# Reshaping a nanobody against a DUF2804 family protein

Our starting design is a 120-residue nanobody (VHH), modelled with all three CDR loops against a largely strand-built surface of its target, a DUF2804 family protein from Eisenbacteria bacterium, possibly just one domain of it.

Target: MRLERIDRAAAVRADFRGGVVTPVAFRLDGREHRIARVNARWIDRAARHPCFFFSVTADSGDVYQLQLQGADMVWRVDSVSLEG

Starting design: QVQLQESGGGLVQAGGSLRLSCAASGSIFIIAGMDWDRQAPGKQRELVATIRYSGITNYADSVKGRFTISRDNAKNTVYLQMNSLKPEDTAVYYCNAKVPTVTGEADDYWGQGTQVTVSS

Predicted complex (target, then binder):
């Protein structure tokens, strides 16, 4: 597994159902990445505003780490794991 | 499923340094946070240091300025650099990893512990 840092804001399409946020696609560098599944999620409340984190597997099979920043409601792509 | 392997413990003279490592392996997509706890004989287990996925750290007052926690997310490994060691730091040090699930809850996994002994 090879982790590459991205650390960029991204447009993310998400479903909001029953108080649960499910990201379904994101755009990065002009390319759309469809999300095949959400692997894990958690909320980090250590800062003044919460951050919502997601591990997702894209249709490519690559694993991305996404966050939704509670302070400004901006999505970011933190990293990708290139495993195949 | 998830296994934690600590290393780096041992015997050191007061004023010395040790670096502990804890590697997590198994079916892991992400580790939300990792901790080091310690337990001296006859004492309650206490939190020593925490590090979150975001890099935010927190330390017990007794170790601030002497210990530094860090993590390598690519290796799922956490480190504890322990400087200016005192006999009072003698304890078994335990690594913990918080591994989130798809539901947003996290499971705690613990290592077996590594002994640190600081002689006068």
């Amino acid at each position: 597994m090879r982790l590459e840092r991205i650390d960029r804001a991204a447009a993310v399409r998400a479903d909001f159902r029953g108080g649960v946020v499910t990201p379904v696609a994101f755009r990065l560098d002009g390319r759309e990445h469809r999300i095949a599944r959400v692997n894990a999620r958690w909320i980090d409340r250590a800062a003044r505003h919460p951050c919502f984190f997601f591990s997702v597997t894209a249709d490519s099979g690559d694993v991305y780490q996404l966050q939704l920043q509670g302070a400004d409601m901006v999505w970011r792509v933190d990293s990708v794991s290139l495993e195949g | 499923q998830v296994q934690l392997q600590e290393s780096g413990g041992g015997l050191v003279q007061a004023g010395g340094s040790l670096r502990l490592s804890c590697a997590a392996s198994g079916s892991i997509f992400i580790i939300a946070g990792m901790d080091w706890d310690r337990q001296a004989p006859g004492k309650q287990r206490e939190l020593v240091a925490t590090i979150r996925y975001s890099g935010i750290t927190n330390y017990a007052d007794s170790v601030k300025g002497r210990f530094t926690i860090s993590r390598d997310n690519a290796k799922n490994t956490v480190y504890l650099q322990m400087n200016s060691l005192k006999p009072e730091d003698t304890a078994v040090y335990y690594c913990n990893a918080k591994v989130p699930t798809v539901t947003g809850e996290a499971d705690d996994y613990w290592g077996q512990g590594t002994q640190v002994t600081v002689s006068s």

We number each chain sequentially, without an antibody scheme. In CDR1, Phe29 rests on the target's Asn39 and Val63. The binder's Ile30, Ala32, Tyr53 and Pro100 gather around the target's Trp42. In CDR2, Arg52 forms a salt bridge with the target's Asp44, while Thr101 and Val102 in CDR3 make backbone hydrogen bonds with the target's Arg41. Framework residue Ala74 reaches the target's Leu3.

All structures and binding outcomes here are computed estimates, and none has been measured. Each variant is built from, and compared with, the best so far, which we call the working design.

## Variant 1

What is the binding verdict on Phe29Leu, Arg52His and Gly104Pro together? Unfavorable: predicted binding is weaker. Histidine is a poor stand-in for arginine in the salt bridge to the target's Asp44, and proline stiffens CDR3 beside the target's Arg41. But the model cannot place this variant reliably, and we cannot divide the blame. We keep the starting design.

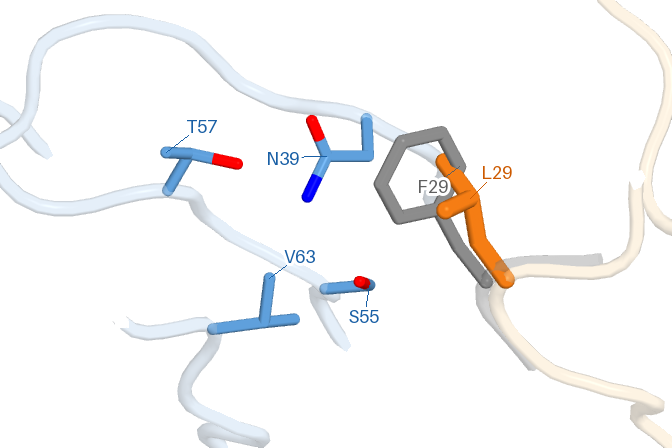
Phe29Leu, overlaid on the earlier pose near target Asn39 and Val63, with the old side chain gray, the new one orange and target residues blue. Dashes in these pictures mark polar contacts in a single prediction; the text follows the consensus of the predictions, so the two can differ.

## Variant 2

Does Phe29Leu alone outperform the working design? Yes, it is predicted to bind better. Leucine keeps the ring's contacts with the target's Asn39 and Val63. Elsewhere, the binder's Pro100 gains the target's Ala40 while Ala74 leaves the target's Leu3, so the smaller side chain may let this design settle a little differently. We carry Leu29 forward.

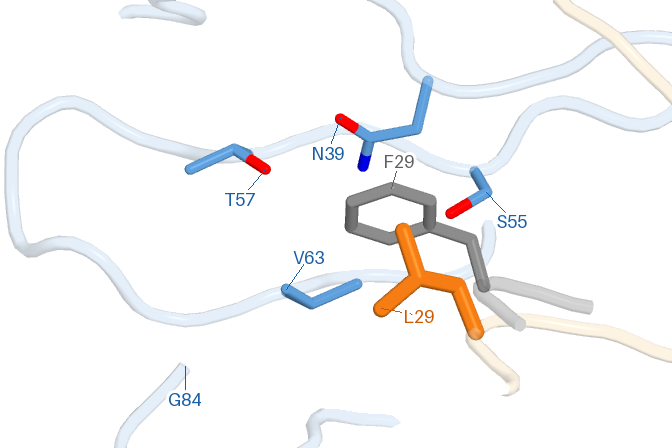
Phe29Leu beside target Asn39, Ser55, Thr57 and Val63.

## Variant 3

Does Arg52Val increase binding, decrease it or leave it unchanged? It decreases predicted binding sharply. This CDR2 arginine pairs with the target's Asp44 and lies against its Ala46, whereas valine is short and uncharged. No dependable pose emerges, which suggests that the present arrangement leans on that polar link. Arg52 stays.

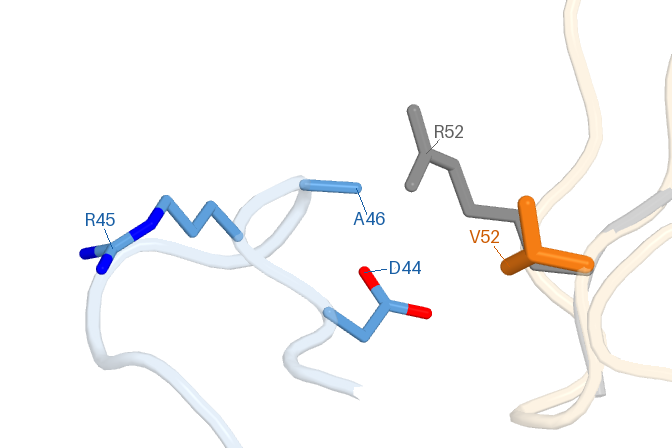
Arg52Val, overlaid on the earlier pose near target Asp44, Arg45 and Ala46.

## Variant 4

What is the verdict on Ser54Asn with Val102Arg? Strongly unfavorable: modelled binding is much weaker, and the pose is uncertain. In the working design, Ser54 hydrogen-bonds to the target's Asp44, and Val102 bonds through its backbone to the target's Arg41. Asparagine may spoil the first geometry, or the new arginine may be repelled by the target's. We adopt neither.

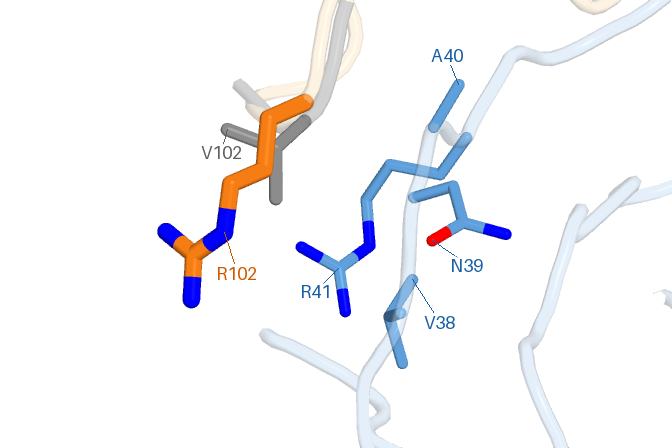
Val102Arg beside target Val38, Asn39, Ala40 and Arg41.

## Variant 5

Does Gly104Lys beat the working design? No, its predicted binding falls far short. This CDR3 glycine only grazes the target's Arg41, and with lysine the nanobody finds no convincing placement. Like charges could contribute, but so could losing glycine's freedom to bend the loop. We keep Gly104.

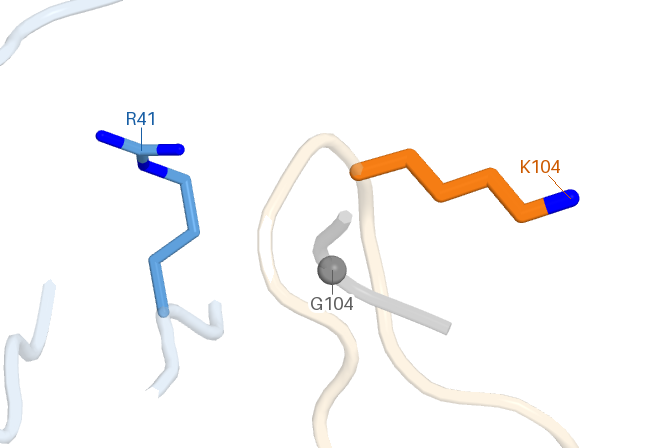
Gly104Lys near target Arg41.

## Variant 6

Do Ile30Thr and Tyr53Phe raise binding, lower it or leave it alone? They lower it greatly in the prediction, leaving the pose unresolved. Ile30 lies against the target's Trp42, Ser55 and Gln65, and threonine offers less nonpolar surface. Phenylalanine removes the hydroxyl through which the binder's Tyr53 bonds to the target's Asp78. Either loss could matter, and both substitutions are dropped.

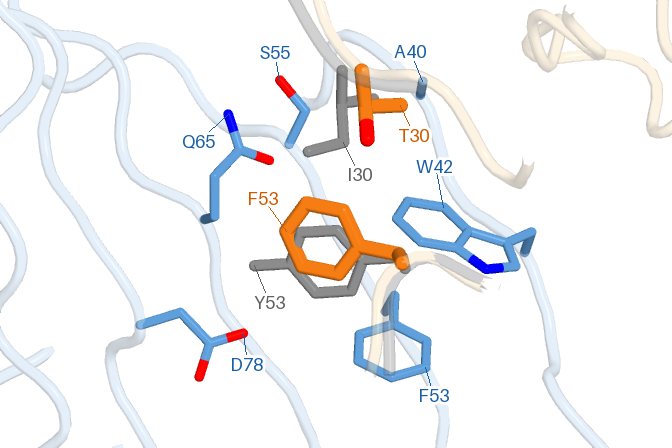
Tyr53Phe and Ile30Thr, overlaid on the earlier pose near target Trp42, Phe53, Gln65 and Asp78.

## Variant 7

What is the verdict on Val102Pro? Favorable: binding is predicted to strengthen. Proline preserves the backbone hydrogen bond to the target's Arg41 and adds a contact with its Asn39. The ring may also hold CDR3 in a shape that suits this strand. Pro102 joins Leu29 in the working design.

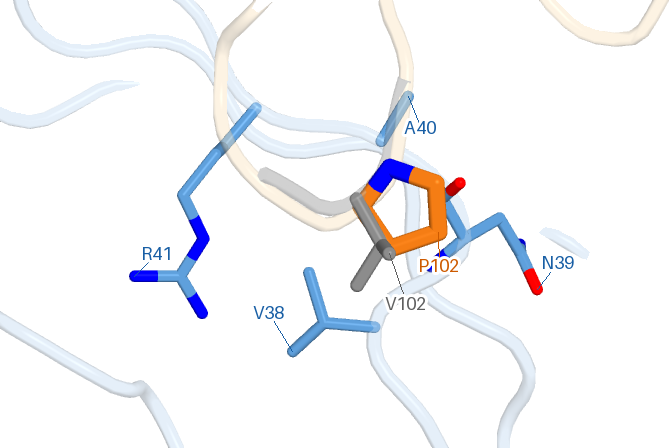
Val102Pro beside target Val38, Asn39, Ala40 and Arg41.

## Variant 8

Does Tyr53Phe by itself outperform the working design? No, it is predicted to bind far less well, with no trustworthy pose. The binder's tyrosine sits against the target's Trp42 and Phe53 and hydrogen-bonds to its Asp78. Since only the hydroxyl is removed, that bond probably helps secure this particular arrangement. Tyr53 stays.

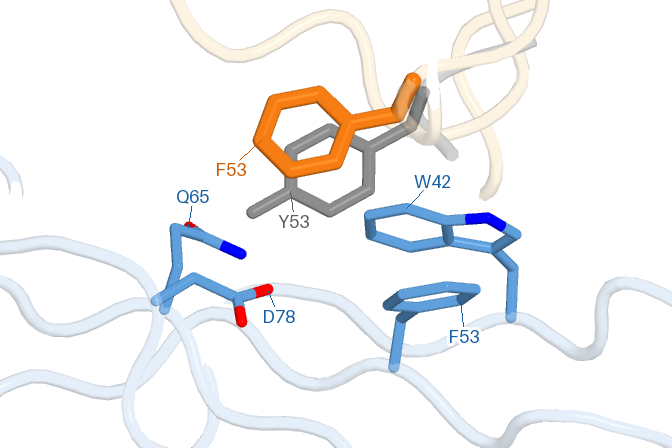
Tyr53Phe, overlaid on the earlier pose near target Trp42, Phe53, Gln65 and Asp78.

## Variant 9

Does Gly104Asn increase binding, decrease it or make no difference? It produces a large predicted decrease. Asparagine actually lies against the target's Arg41, which glycine merely brushes, so the contacts do not explain the loss. With both a charged and a neutral replacement faring badly, the loop may need glycine's flexibility. We retain it.

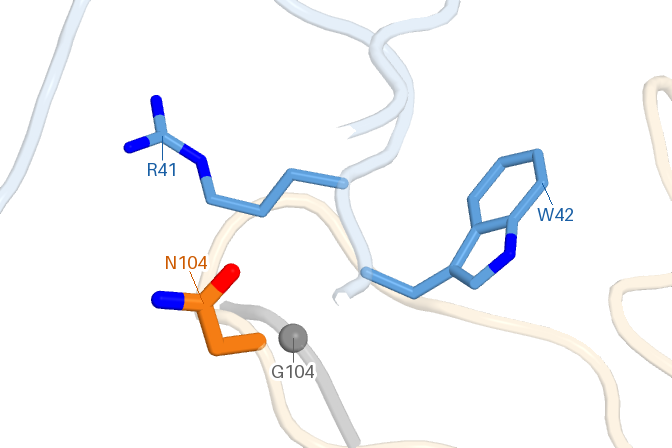
Gly104Asn beside target Arg41 and Trp42.

## Variant 10

What is the verdict on Leu29Phe with Ala32Pro? Very unfavorable: computed binding is much weaker. In CDR1, Leu29 touches the target's Asn39 and Ala32 touches its Trp42. The pair restores bulk at one position and restricts the backbone at the other, and the model cannot settle on a pose. The working design stands.

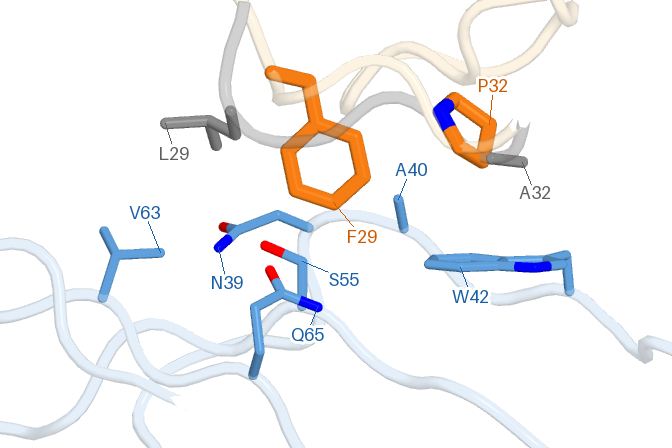
Leu29Phe and Ala32Pro, overlaid on the earlier pose near target Asn39, Ala40 and Trp42.

## Variant 11

Do Ala32Pro, Arg52Ser and Asp107Glu together outperform the working design? No, they underperform badly in the prediction. Pro32 loses alanine's contact with the target's Trp42, and Ser52 trades the salt bridge to its Asp44 for a hydrogen bond. CDR3 position 107 makes no lasting contact with either side chain.

The binder's Leu29, Ile30 and Tyr53 also lose their links to the target's Asn39, Gln65 and Asp78, respectively. Both CDR1 and CDR2 seem to loosen, and we discard the combination.

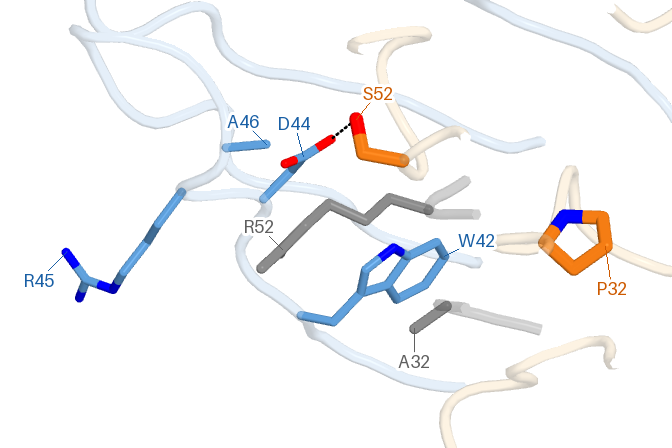
Arg52Ser and Ala32Pro near target Trp42, Asp44, Arg45 and Ala46.

## Variant 12

Does Ala32Pro alone raise binding, lower it or leave it unchanged? It lowers predicted binding steeply, and the placement becomes unreliable. Alanine fits against the target's Trp42, and proline may bend CDR1 in a way that the surrounding residues of this design cannot accommodate. We keep Ala32.

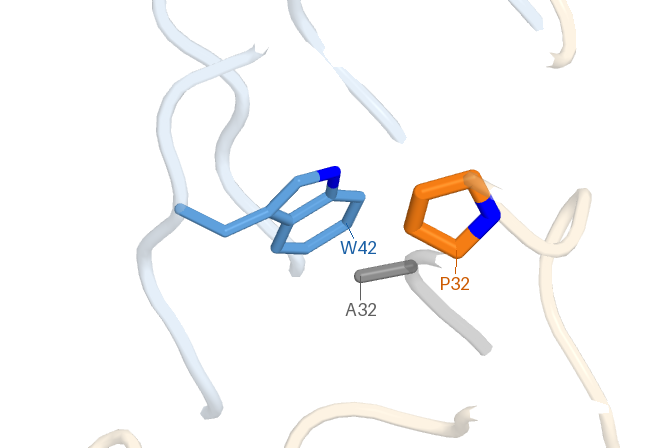
Ala32Pro near target Trp42.

## Variant 13

What is the verdict on Arg52His alone? Unfavorable: binding is expected to weaken. Histidine still touches the target's Asp44 and Ala46, but the salt bridge is gone. The binder's Ile56 picks up the target's Ala47, while Tyr53 loses its bond to the target's Asp78. The added packing apparently cannot repay the lost polar links, so Arg52 remains.

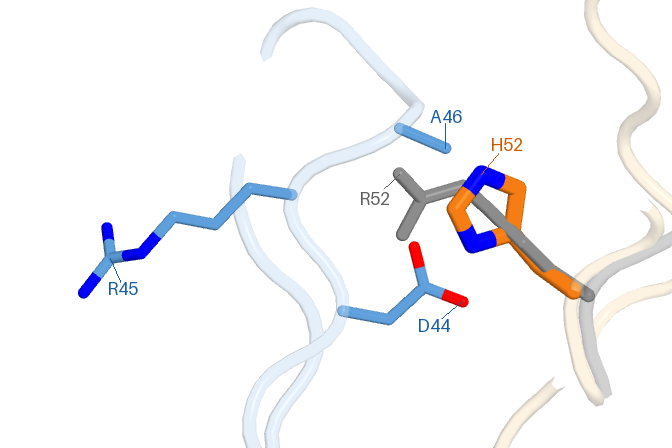
Arg52His beside target Asp44, Arg45 and Ala46.

## Variant 14

Do Leu29Phe, Ala32Pro and Arg52Ser together outperform the working design? Yes, the trio is predicted to bind better. Phe29 extends from the target's Asn39 to its Ala40 and Ser55, Pro32 rests on its Trp42, and Ser52 has no persistent partner. The binder's Ile28 gains the target's Asn39, and Ile30 moves from the target's Trp42 and Gln65 to its Leu3. Tyr53 also leaves the target's Trp42.

Only Arg52Ser separates this from variant 10, so serine helps in the company of Phe29 and Pro32. Perhaps releasing the salt bridge frees the reshaped CDR1 to find a new seat. Serine and proline fare poorly in variant 11, so the benefit appears to belong to the combination. We carry all three forward.

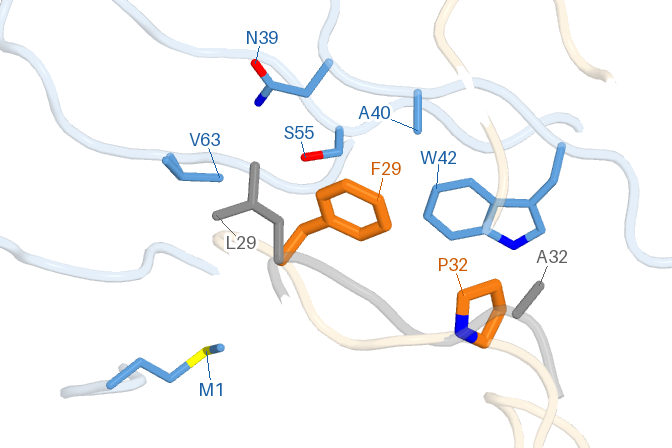
Leu29Phe and Ala32Pro beside target Asn39, Ala40, Trp42 and Ser55.

## Variant 15

Do Tyr53Met and Ile56Val increase binding, decrease it or leave it unchanged? They increase predicted binding. By now Tyr53 has no bond to the target's Asp78 and simply leans on its Gln65. Flexible methionine keeps that contact and also reaches the target's Trp42. CDR2 position 56 makes no regular contact before or after, so methionine is the likelier contributor, though it is not tested alone. Both enter the working design.

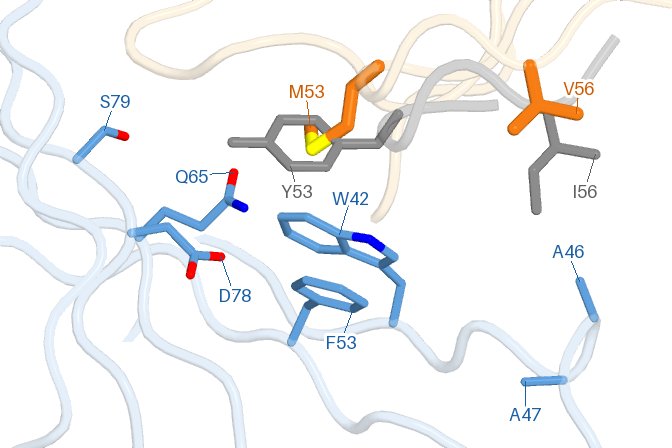
Tyr53Met and Ile56Val near target Trp42, Ala46, Phe53 and Gln65.

## Variant 16

What is the verdict on Pro32Asp with Gly104Leu? Heavily unfavorable: predicted binding is far weaker, and no credible pose appears. Aspartate puts a charge where proline meets the target's Trp42, and leucine replaces the glycine skimming its Arg41. The result fits the earlier losses at binder position 104, but either substitution could be responsible. Neither is kept.

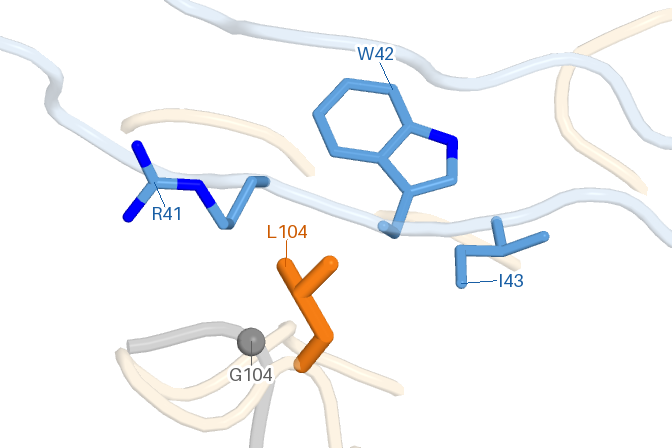
Gly104Leu, overlaid on the earlier pose near target Arg41, Trp42 and Ile43.

## Variant 17

Do Ile30Leu and Thr103Ser outperform the working design? No, they underperform in modelled binding. Ile30 nestles against the target's Leu3, whereas leucine only skims that residue and the target's Met1. The binder's Ala74 also loses a backbone hydrogen bond with that methionine. In CDR3, serine brushes the target's Arg41 just as threonine does. The contacts point toward position 30 without proving it, and we keep both originals.

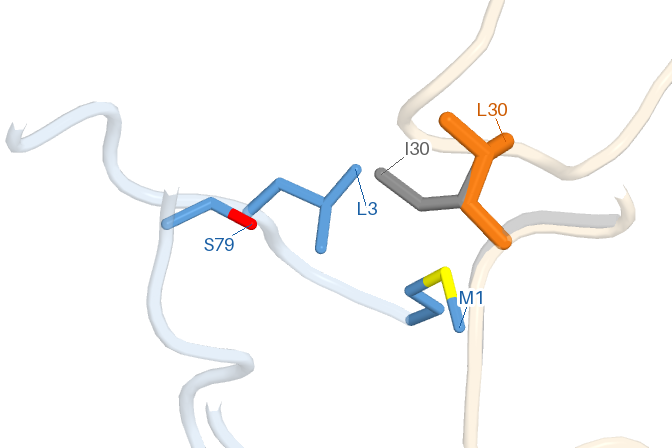
Ile30Leu near target Met1, Leu3 and Ser79.

## Variant 18

Do Gly33Pro and Met53Tyr raise binding, lower it or leave it alone? They lower it markedly in the prediction, and the pose is in doubt. Gly33 has no lasting target contact, but a second consecutive proline could distort CDR1. Tyrosine replaces the methionine lying against the target's Trp42 and Gln65. Since tyrosine is tolerated in variant 14, proline is the stronger suspect, though we cannot separate them. Both are dropped.

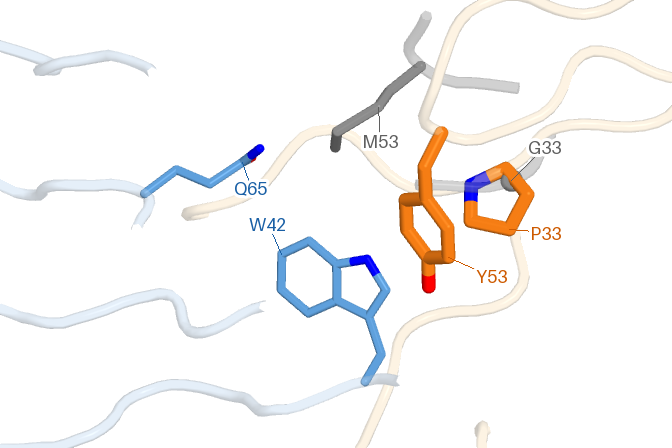
Met53Tyr and Gly33Pro, overlaid on the earlier pose near target Trp42 and Gln65.

## What the target asks of a binder

The best design overall is variant 15, with a confidently modelled interface and far better predicted binding than the start. It carries Ala32Pro, Arg52Ser, Tyr53Met, Ile56Val and Val102Pro, while position 29 has returned to phenylalanine.

Final design: QVQLQESGGGLVQAGGSLRLSCAASGSIFIIPGMDWDRQAPGKQRELVATISMSGVTNYADSVKGRFTISRDNAKNTVYLQMNSLKPEDTAVYYCNAKVPTPTGEADDYWGQGTQVTVSS

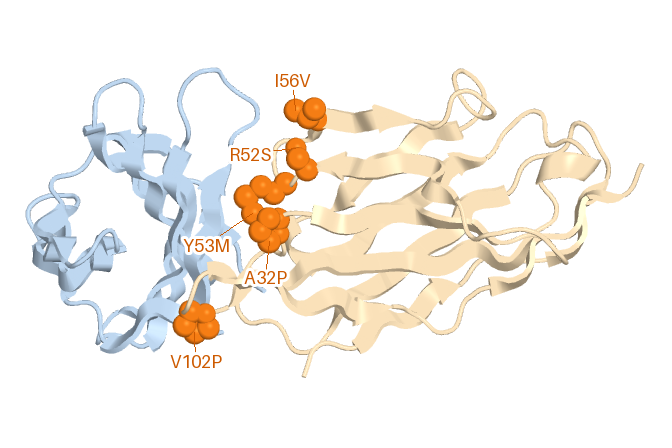
The whole final complex, with the target pale blue, the binder pale orange and side chains that differ from the start as orange spheres.

The predictions favor nonpolar side chains along the target's strand from Asn39 to Trp42. The binder's Pro32, Met53 and Pro100 surround the target's tryptophan, while Ile28, Phe29 and Pro102 cover its Asn39. Thr101 and Pro102 hold the target's Arg41 through backbone hydrogen bonds. At the target's N-terminus, branched Ile30 and small Ala74 meet its Leu3, and Ala74 bonds to the backbone of its Met1.

They also favor treating binder positions 29, 32 and 52 as a set. With Leu29 and Ala32, arginine at 52 and tyrosine at 53 are preferred, apparently for their links to the target's Asp44 and Asp78. With Phe29 and Pro32, a small serine at 52 does better, and methionine fits at 53.

The predictions argue against replacing the binder's Gly104 and, less firmly because these substitutions come in pairs, against altering Ile30 or Gly33 or putting a charge at 32 or 102. They favor close nonpolar packing and backbone hydrogen bonds, with glycine kept where the loops may need to bend.